Our target was the DUF5611 domain-containing protein from Cuniculiplasma.

Target sequence: MREYPVKKGYKTDVSTVMEKVGKFAKDAKANGEIITFTLPGLKKVDVECGKKNLFISTETDETYKEPMNSIKIFNNLLLELTGFDSKERKKRFSKL

Starting nanobody, numbered sequentially rather than by an antibody scheme: EVQLVESGGGLVQAGGSLRLSCVASGISISDNAMAWYRQPPGNERDWVATIWLRGTYYADSVKGRFTVSRDNAKNTLYLQMNSLEPEDTATYYCWDIDDDIWGQGTLVTVSS

Predicted structure:
Amino acid sequence: MREYPVKKGYKTDVSTVMEKVGKFAKDAKANGEIITFTLPGLKKVDVECGKKNLFISTETDETYKEPMNSIKIFNNLLLELTGFDSKERKKRFSKL
Amino acid sequence: EVQLVESGGGLVQAGGSLRLSCVASGISISDNAMAWYRQPPGNERDWVATIWLRGTYYADSVKGRFTVSRDNAKNTLYLQMNSLEPEDTATYYCWDIDDDIWGQGTLVTVSS
Repeated sequence: MREYPVKKGYKTDVSTVMEKVGKFAKDAKANGEIITFTLPGLKKVDVECGKKNLFISTETDETYKEPMNSIKIFNNLLLELTGFDSKERKKRFSKL
Repeated sequence: EVQLVESGGGLVQAGGSLRLSCVASGISISDNAMAWYRQPPGNERDWVATIWLRGTYYADSVKGRFTVSRDNAKNTLYLQMNSLEPEDTATYYCWDIDDDIWGQGTLVTVSS
């Protein structure tokens, strides 16, 4: 499970995150603070709603034939949930 | 300077093997979505393989013969190519999807 920082002013409560996930996945289910769903190329995505950040784990579907589409969708979801795109996450939160 | 540099291409007989390397400098590729593409002579660039999150993905034409992998300590992406066929002849490109950076390519020629 990987921690994703969330931009100031973005809410991380289950209700808010569930609504946002619903824009990407129709199968989303909440169980406590964890929202579980699927995306193209990911047979399981768990989003745990923390106080300030989100914690996300994934199970890849390696039989999926369009991983570039999967990457695009997942990055758009992360932008919606966190307010940071992939370049910002790498620049701000990666350590060498 | 940020760059990706492919190497390991060359001439090989059908049925042979090659291992391509893509060395990144100026950036880390450890957690990046990375891909291999190839451009056959006179044709468009085609997807070959992707490494993303904890998964690897392959075009149908190379599945079971090619393996993409990454060595984080060397900041290097690999493509192991086994059971090569003449239709695998192409310039192979490394792509850092997250940073949108391409390498210069390395030529692979498979003779019958």

Every structure and every effect on binding described here came from computation, not from an experiment.

The first change, L53G in the binder's CDR2, was predicted to render it far less potent at binding. The leucine had rested against the target's L42, T58, T60 and F74, and glycine, with no side chain, kept none of those contacts. A new backbone hydrogen bond from binder D98 to target S86 apparently could not make up for uncovering this largely nonpolar patch. The starting design remained our baseline, the best design so far.

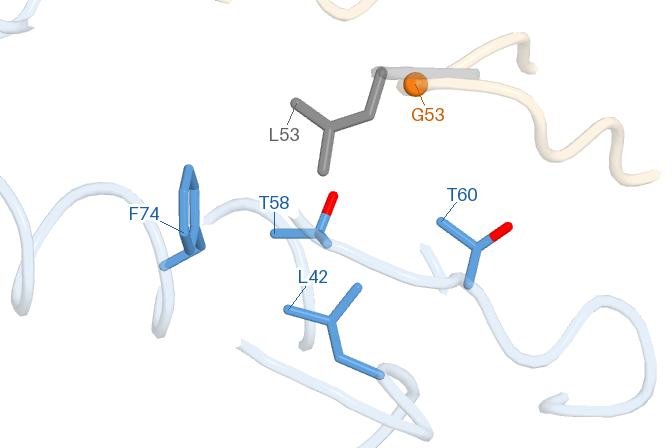
L53G beside target L42, T58, T60 and F74, with the old side chain in gray, the new residue in orange and the target's residues in blue. Throughout, dashed lines are the polar contacts of just the one model drawn; the discussion ignores those that don't recur across predictions.

Engineered into the baseline, D99E in CDR3 roughly preserved predicted binding. The aspartate had formed a salt bridge with target K90, whereas the longer glutamate only grazed target K87 and K90. That particular bridge therefore seemed to contribute little, at least while the negative charge stayed nearby. The change was not kept.

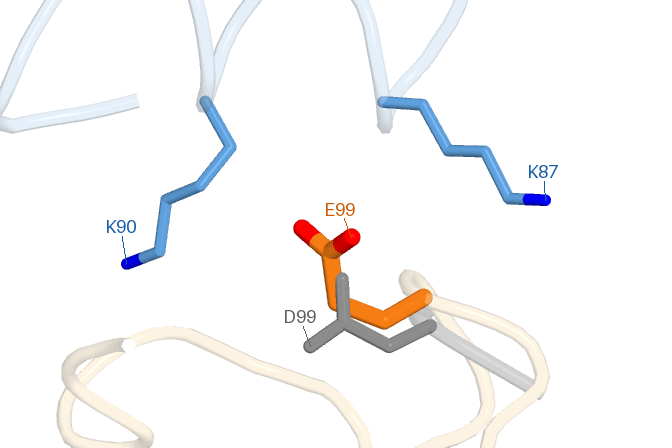
D99E with target K87 and K90.

Y57F, in CDR2, looked likely to make the binder more potent than the baseline, according to the prediction. Both rings lay against target T60, E62 and P67, so the contacts did not explain the gain. One possibility is that the tyrosine hydroxyl was costly to bury there. This mutant became the baseline.

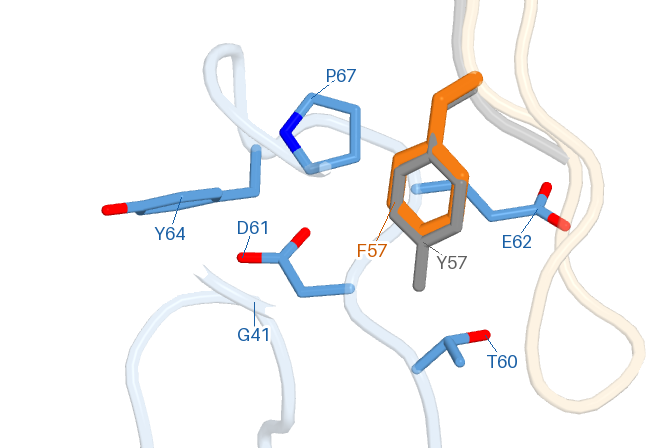
Y57F among target G41, T60, D61, E62, Y64 and P67.

Together, S28D, L53A and G55S rendered the binder less potent in the model. Binder position 28 kept its backbone hydrogen bond to target K90, and the new serine hydrogen-bonded to target T60 and E62. But alanine lost the leucine's hold on target L42 and F74, and the backbone hydrogen bond from binder T56 to target E62 disappeared. Those losses probably outweighed the new polar contacts, and the baseline stood.

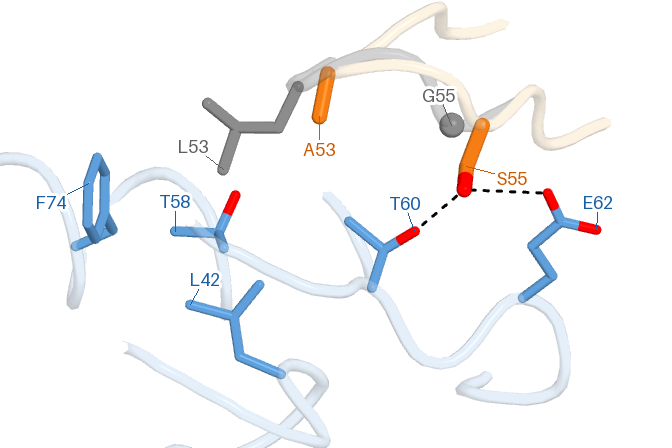
L53A and G55S with target L42, T58, T60, E62 and F74.

Introduced into the baseline, N32D, L53I and F57Y greatly loosened predicted binding. The aspartate turned a hydrogen bond with target K90 into a salt bridge, and the restored tyrosine bonded to the backbone of target G41. Isoleucine, however, left the target's L42, T58 and F74 for its R2, and binder T56 again lost its bond to target E62. A displaced CDR2 may have been responsible, though no single change could be blamed. None was carried forward.

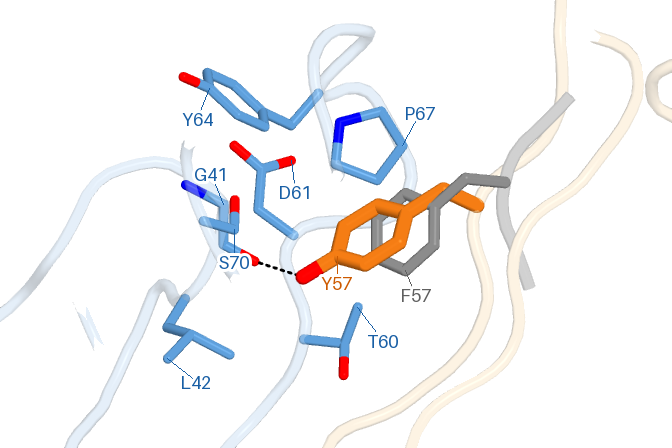
F57Y with target residues including G41, T60, Y64 and P67.

The computation suggested that A33P, R54K and I97V would make the binder more potent than the baseline. Locally, little changed: proline still met target I71, valine still met target M68 and I71, and lysine only brushed the surface. Farther off, binder D96 gained a salt bridge with target K90, and binder D98 a hydrogen bond to target N75, while binder L53 traded target F74 for T60. Perhaps the trio let CDR3 settle more favorably. All three entered the baseline.

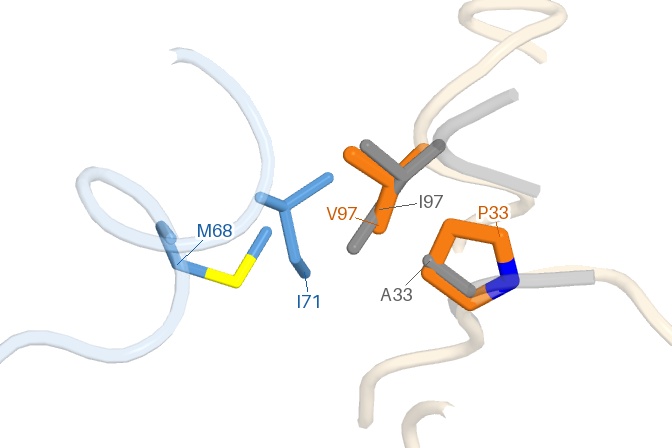
I97V and A33P with target M68 and I71.

I27V, L53H and D98Q were predicted to render the binder less potent. Valine made only glancing contact, and histidine lay against target T58, T60 and F74. Glutamine lost the aspartate's hydrogen bond to target N75, while binder D96 lost its bridge to target K90 and binder V97 left target I71. The cost could have come from those CDR3 losses or from putting a polar ring in leucine's place. The mutant was set aside.

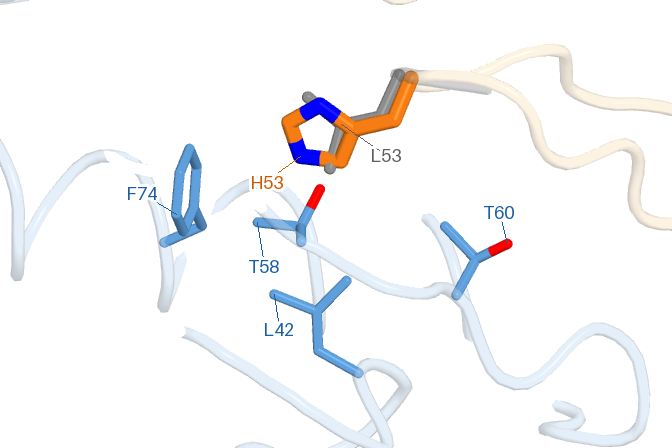
L53H with target L42, T58, T60 and F74.

Built into the baseline, W52I loosened modelled binding by a large margin. This CDR2 tryptophan had spanned target L42, S70, I71 and F74. Isoleucine no longer reached L42, and neighboring contacts rearranged. Even with a new backbone hydrogen bond to target T58, the smaller residue seemed a poor substitute for a broad aromatic ring. Tryptophan stayed.

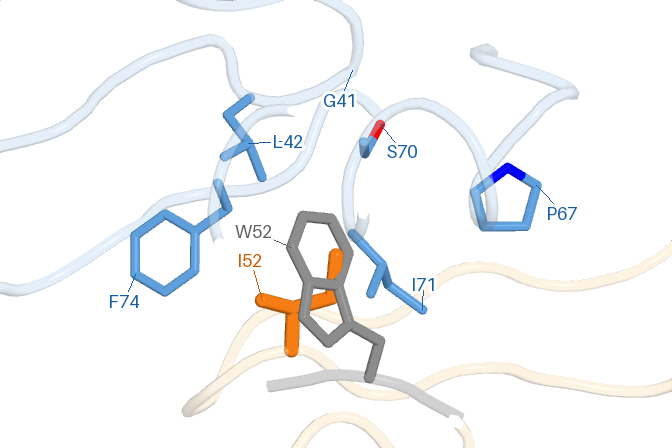
W52I with target residues including L42, S70, I71 and F74.

Relative to the baseline, G26A, A35S and G55D were expected to leave the binder far less potent. Binder position 26 stayed off the interface, and serine at 35 weakened the alanine's contact with target M68. The aspartate hydrogen-bonded to target T60 but put a negative charge beside target E62, which lost its bond to binder T56. Repulsion may have contributed, although that bond had also vanished with neutral serine at 55. The baseline was unchanged.

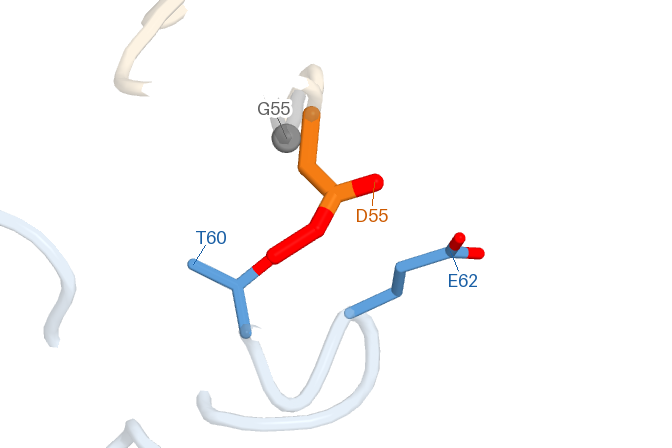
G55D with target T60 and E62.

F57L rendered the binder far less potent in the prediction. Leucine kept target T60 and E62 but touched target Y64 in place of P67, and the bond from binder T56 to target E62 was lost. Aromatic rings often stack well against proline, and both phenylalanine and tyrosine had reached P67, so a ring here probably helped seat the loop. Phenylalanine was retained.

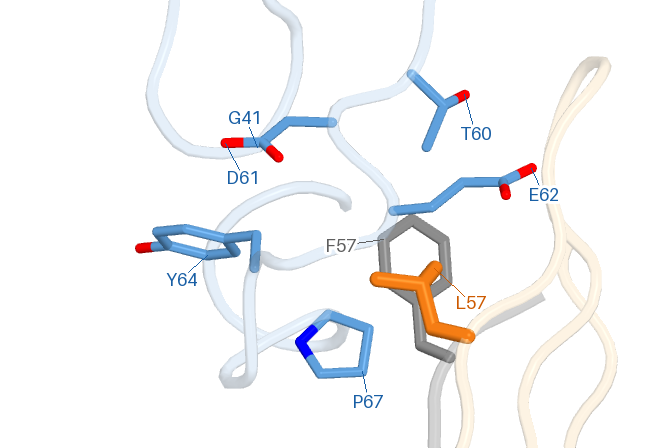
F57L with target residues including T60, E62, Y64 and P67.

Engineered into the baseline, A35V, T50M and G55N sharply loosened computed binding. Valine still touched target M68, but methionine shifted from M68 to target I71, and binder V97 lost M68 as well. Asparagine hydrogen-bonded to target T60, while binder T56 once more let go of target E62. This recurring loss hinted that the loop needed glycine's flexibility or small size, though crowding near target M68 might also have mattered. None of these changes stayed.

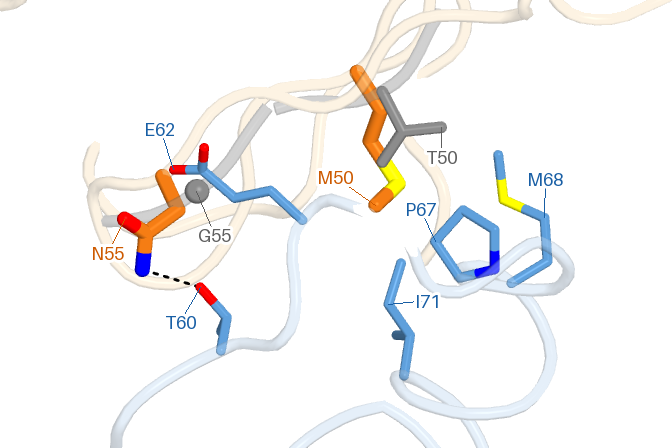
T50M and G55N with target T60, E62, P67, M68 and I71.

I27F, S28V and T50L appeared, in the model, to leave the binder about as potent as the baseline. Phenylalanine found no lasting partner, and valine only skimmed target L96, where serine had rested. Leucine kept target P67 and M68 and added I71, while binder Y37 replaced binder W95 against target M68. The added nonpolar contact brought no net benefit, and the baseline stood.

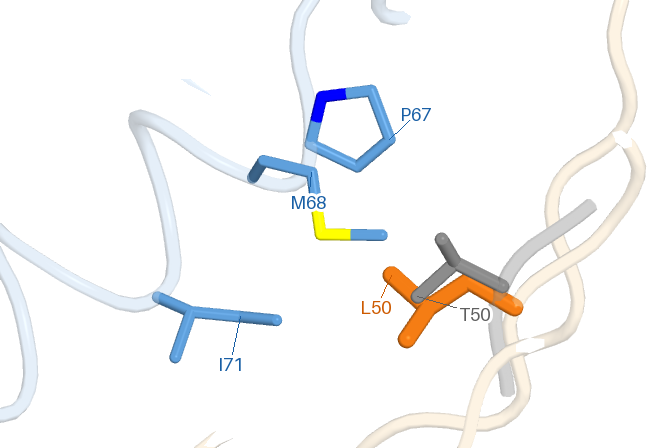
T50L with target P67, M68 and I71.

S30A, D31R and N32D, all in CDR1, were predicted to render the binder more potent. Alanine stayed clear of the target. Arginine lay along target R2, despite their like charges, and reached target L96, hydrogen-bonding to its backbone. Aspartate at 32 replaced a hydrogen bond to target K90 with a salt bridge. Either new interaction may have helped, but neither was isolated, and N32D had already appeared in a mutant that fared much worse. This trio joined the baseline.

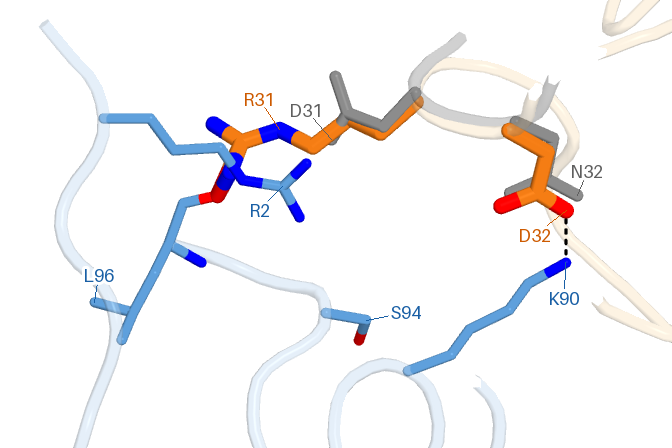
D31R and N32D with target R2, K90, S94 and L96.

Placed in that baseline, T50I essentially preserved predicted binding. Isoleucine added target P67 to the threonine's contact with target M68, but binder A35 and W47 both lost touch with M68. The larger side chain seemed merely to redistribute the packing, so threonine remained.

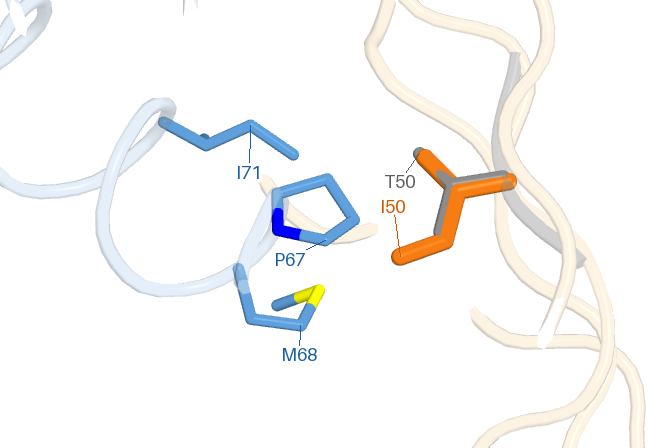
T50I with target P67, M68 and I71.

By prediction, I27V, L53I and D96Y looked likely to make the binder far less potent than the baseline. The complex could not be modelled reliably, so there were no new contacts to interpret. Beforehand, binder I27 had only grazed target K90, binder L53 had covered target L42, T58 and T60, and binder D96 had formed a salt bridge with target K90. Removing that charge and reshaping the leucine were both plausible causes. The mutant was dropped.

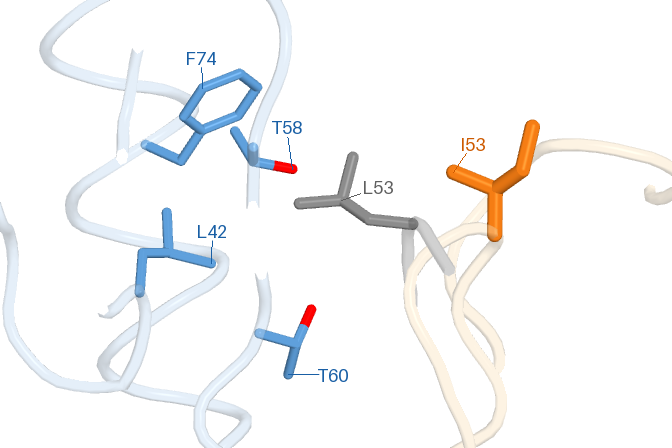
L53I with target L42, T58, T60 and F74.

K54R, G55V and T56I rendered the binder less potent in the computation. Valine settled against target T60 and E62, but neither arginine nor isoleucine held a stable contact, and the backbone bond from binder position 56 to target E62 was gone. Binder R31 also slipped off target L96, and binder L53 off target T60. Since isoleucine could make the same backbone bond in principle, an altered loop shape seemed likely. The baseline was kept.

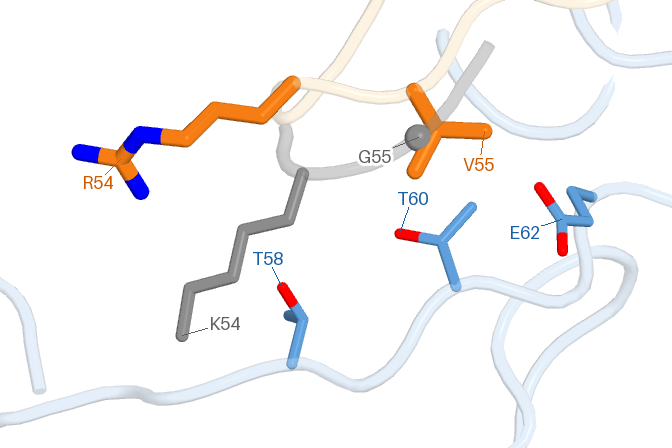
G55V and K54R with target T58, T60 and E62.

Engineered into the baseline, D98N left predicted binding about the same. Like aspartate, asparagine hydrogen-bonded to target N75 and leaned on target S86, suggesting that this position did not need a charge. Elsewhere, binder T50 regained target P67, while binder D99 lost its packing against target K90. The change was not adopted.

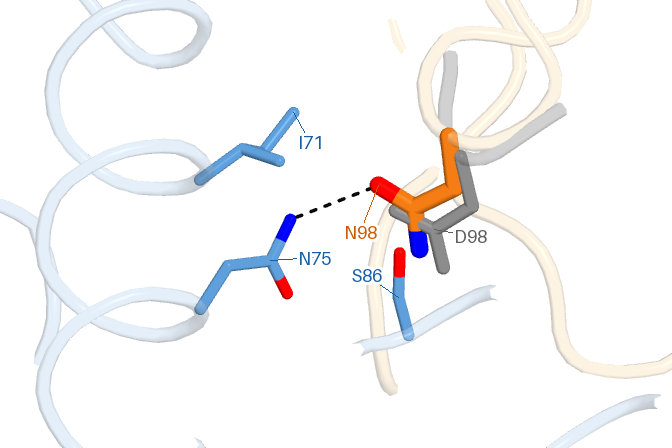
D98N with target I71, N75 and S86.

The best design overall therefore carried S30A, D31R, N32D, A33P, R54K, Y57F and I97V. It was predicted to bind far better than the starting nanobody, with a confidently modelled interface.

Its sequence was: EVQLVESGGGLVQAGGSLRLSCVASGISIARDPMAWYRQPPGNERDWVATIWLKGTFYADSVKGRFTVSRDNAKNTLYLQMNSLEPEDTATYYCWDVDDDIWGQGTLVTVSS

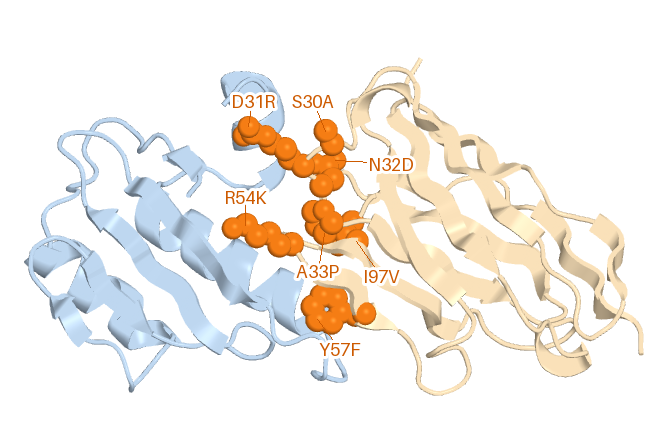
The final complex, with the target in pale blue, the binder in pale orange and the side chains that differ from the start as orange spheres.

So what did this target want from a binder? Above all, the predictions favored a well-fitted hydrophobic CDR2: tryptophan at 52 across target L42, S70, I71 and F74, leucine at 53 against target L42, T58 and T60, and phenylalanine at 57 beside target P67. Single changes supported each of these choices. Around target M68 and I71, the best design used compact side chains at binder positions 33, 35, 50 and 97, and extra bulk at 50 brought no gain.

Around that core, the favored design placed aspartates 32, 96 and 99 by target K90, arginine 31 by target L96, and a hydrogen-bonding residue at 98 by target N75. Glutamate was tolerated at 99 and asparagine at 98, while the evidence for 31, 32 and 96 came only from combined changes.

The predictions argued against shrinking binder W52, replacing L53 even with its isomer isoleucine, or removing the ring at 57. They also favored leaving glycine at 55. Although it was never changed alone, every mutant with a side chain there fared worse and lost the backbone hydrogen bond between binder position 56 and target E62.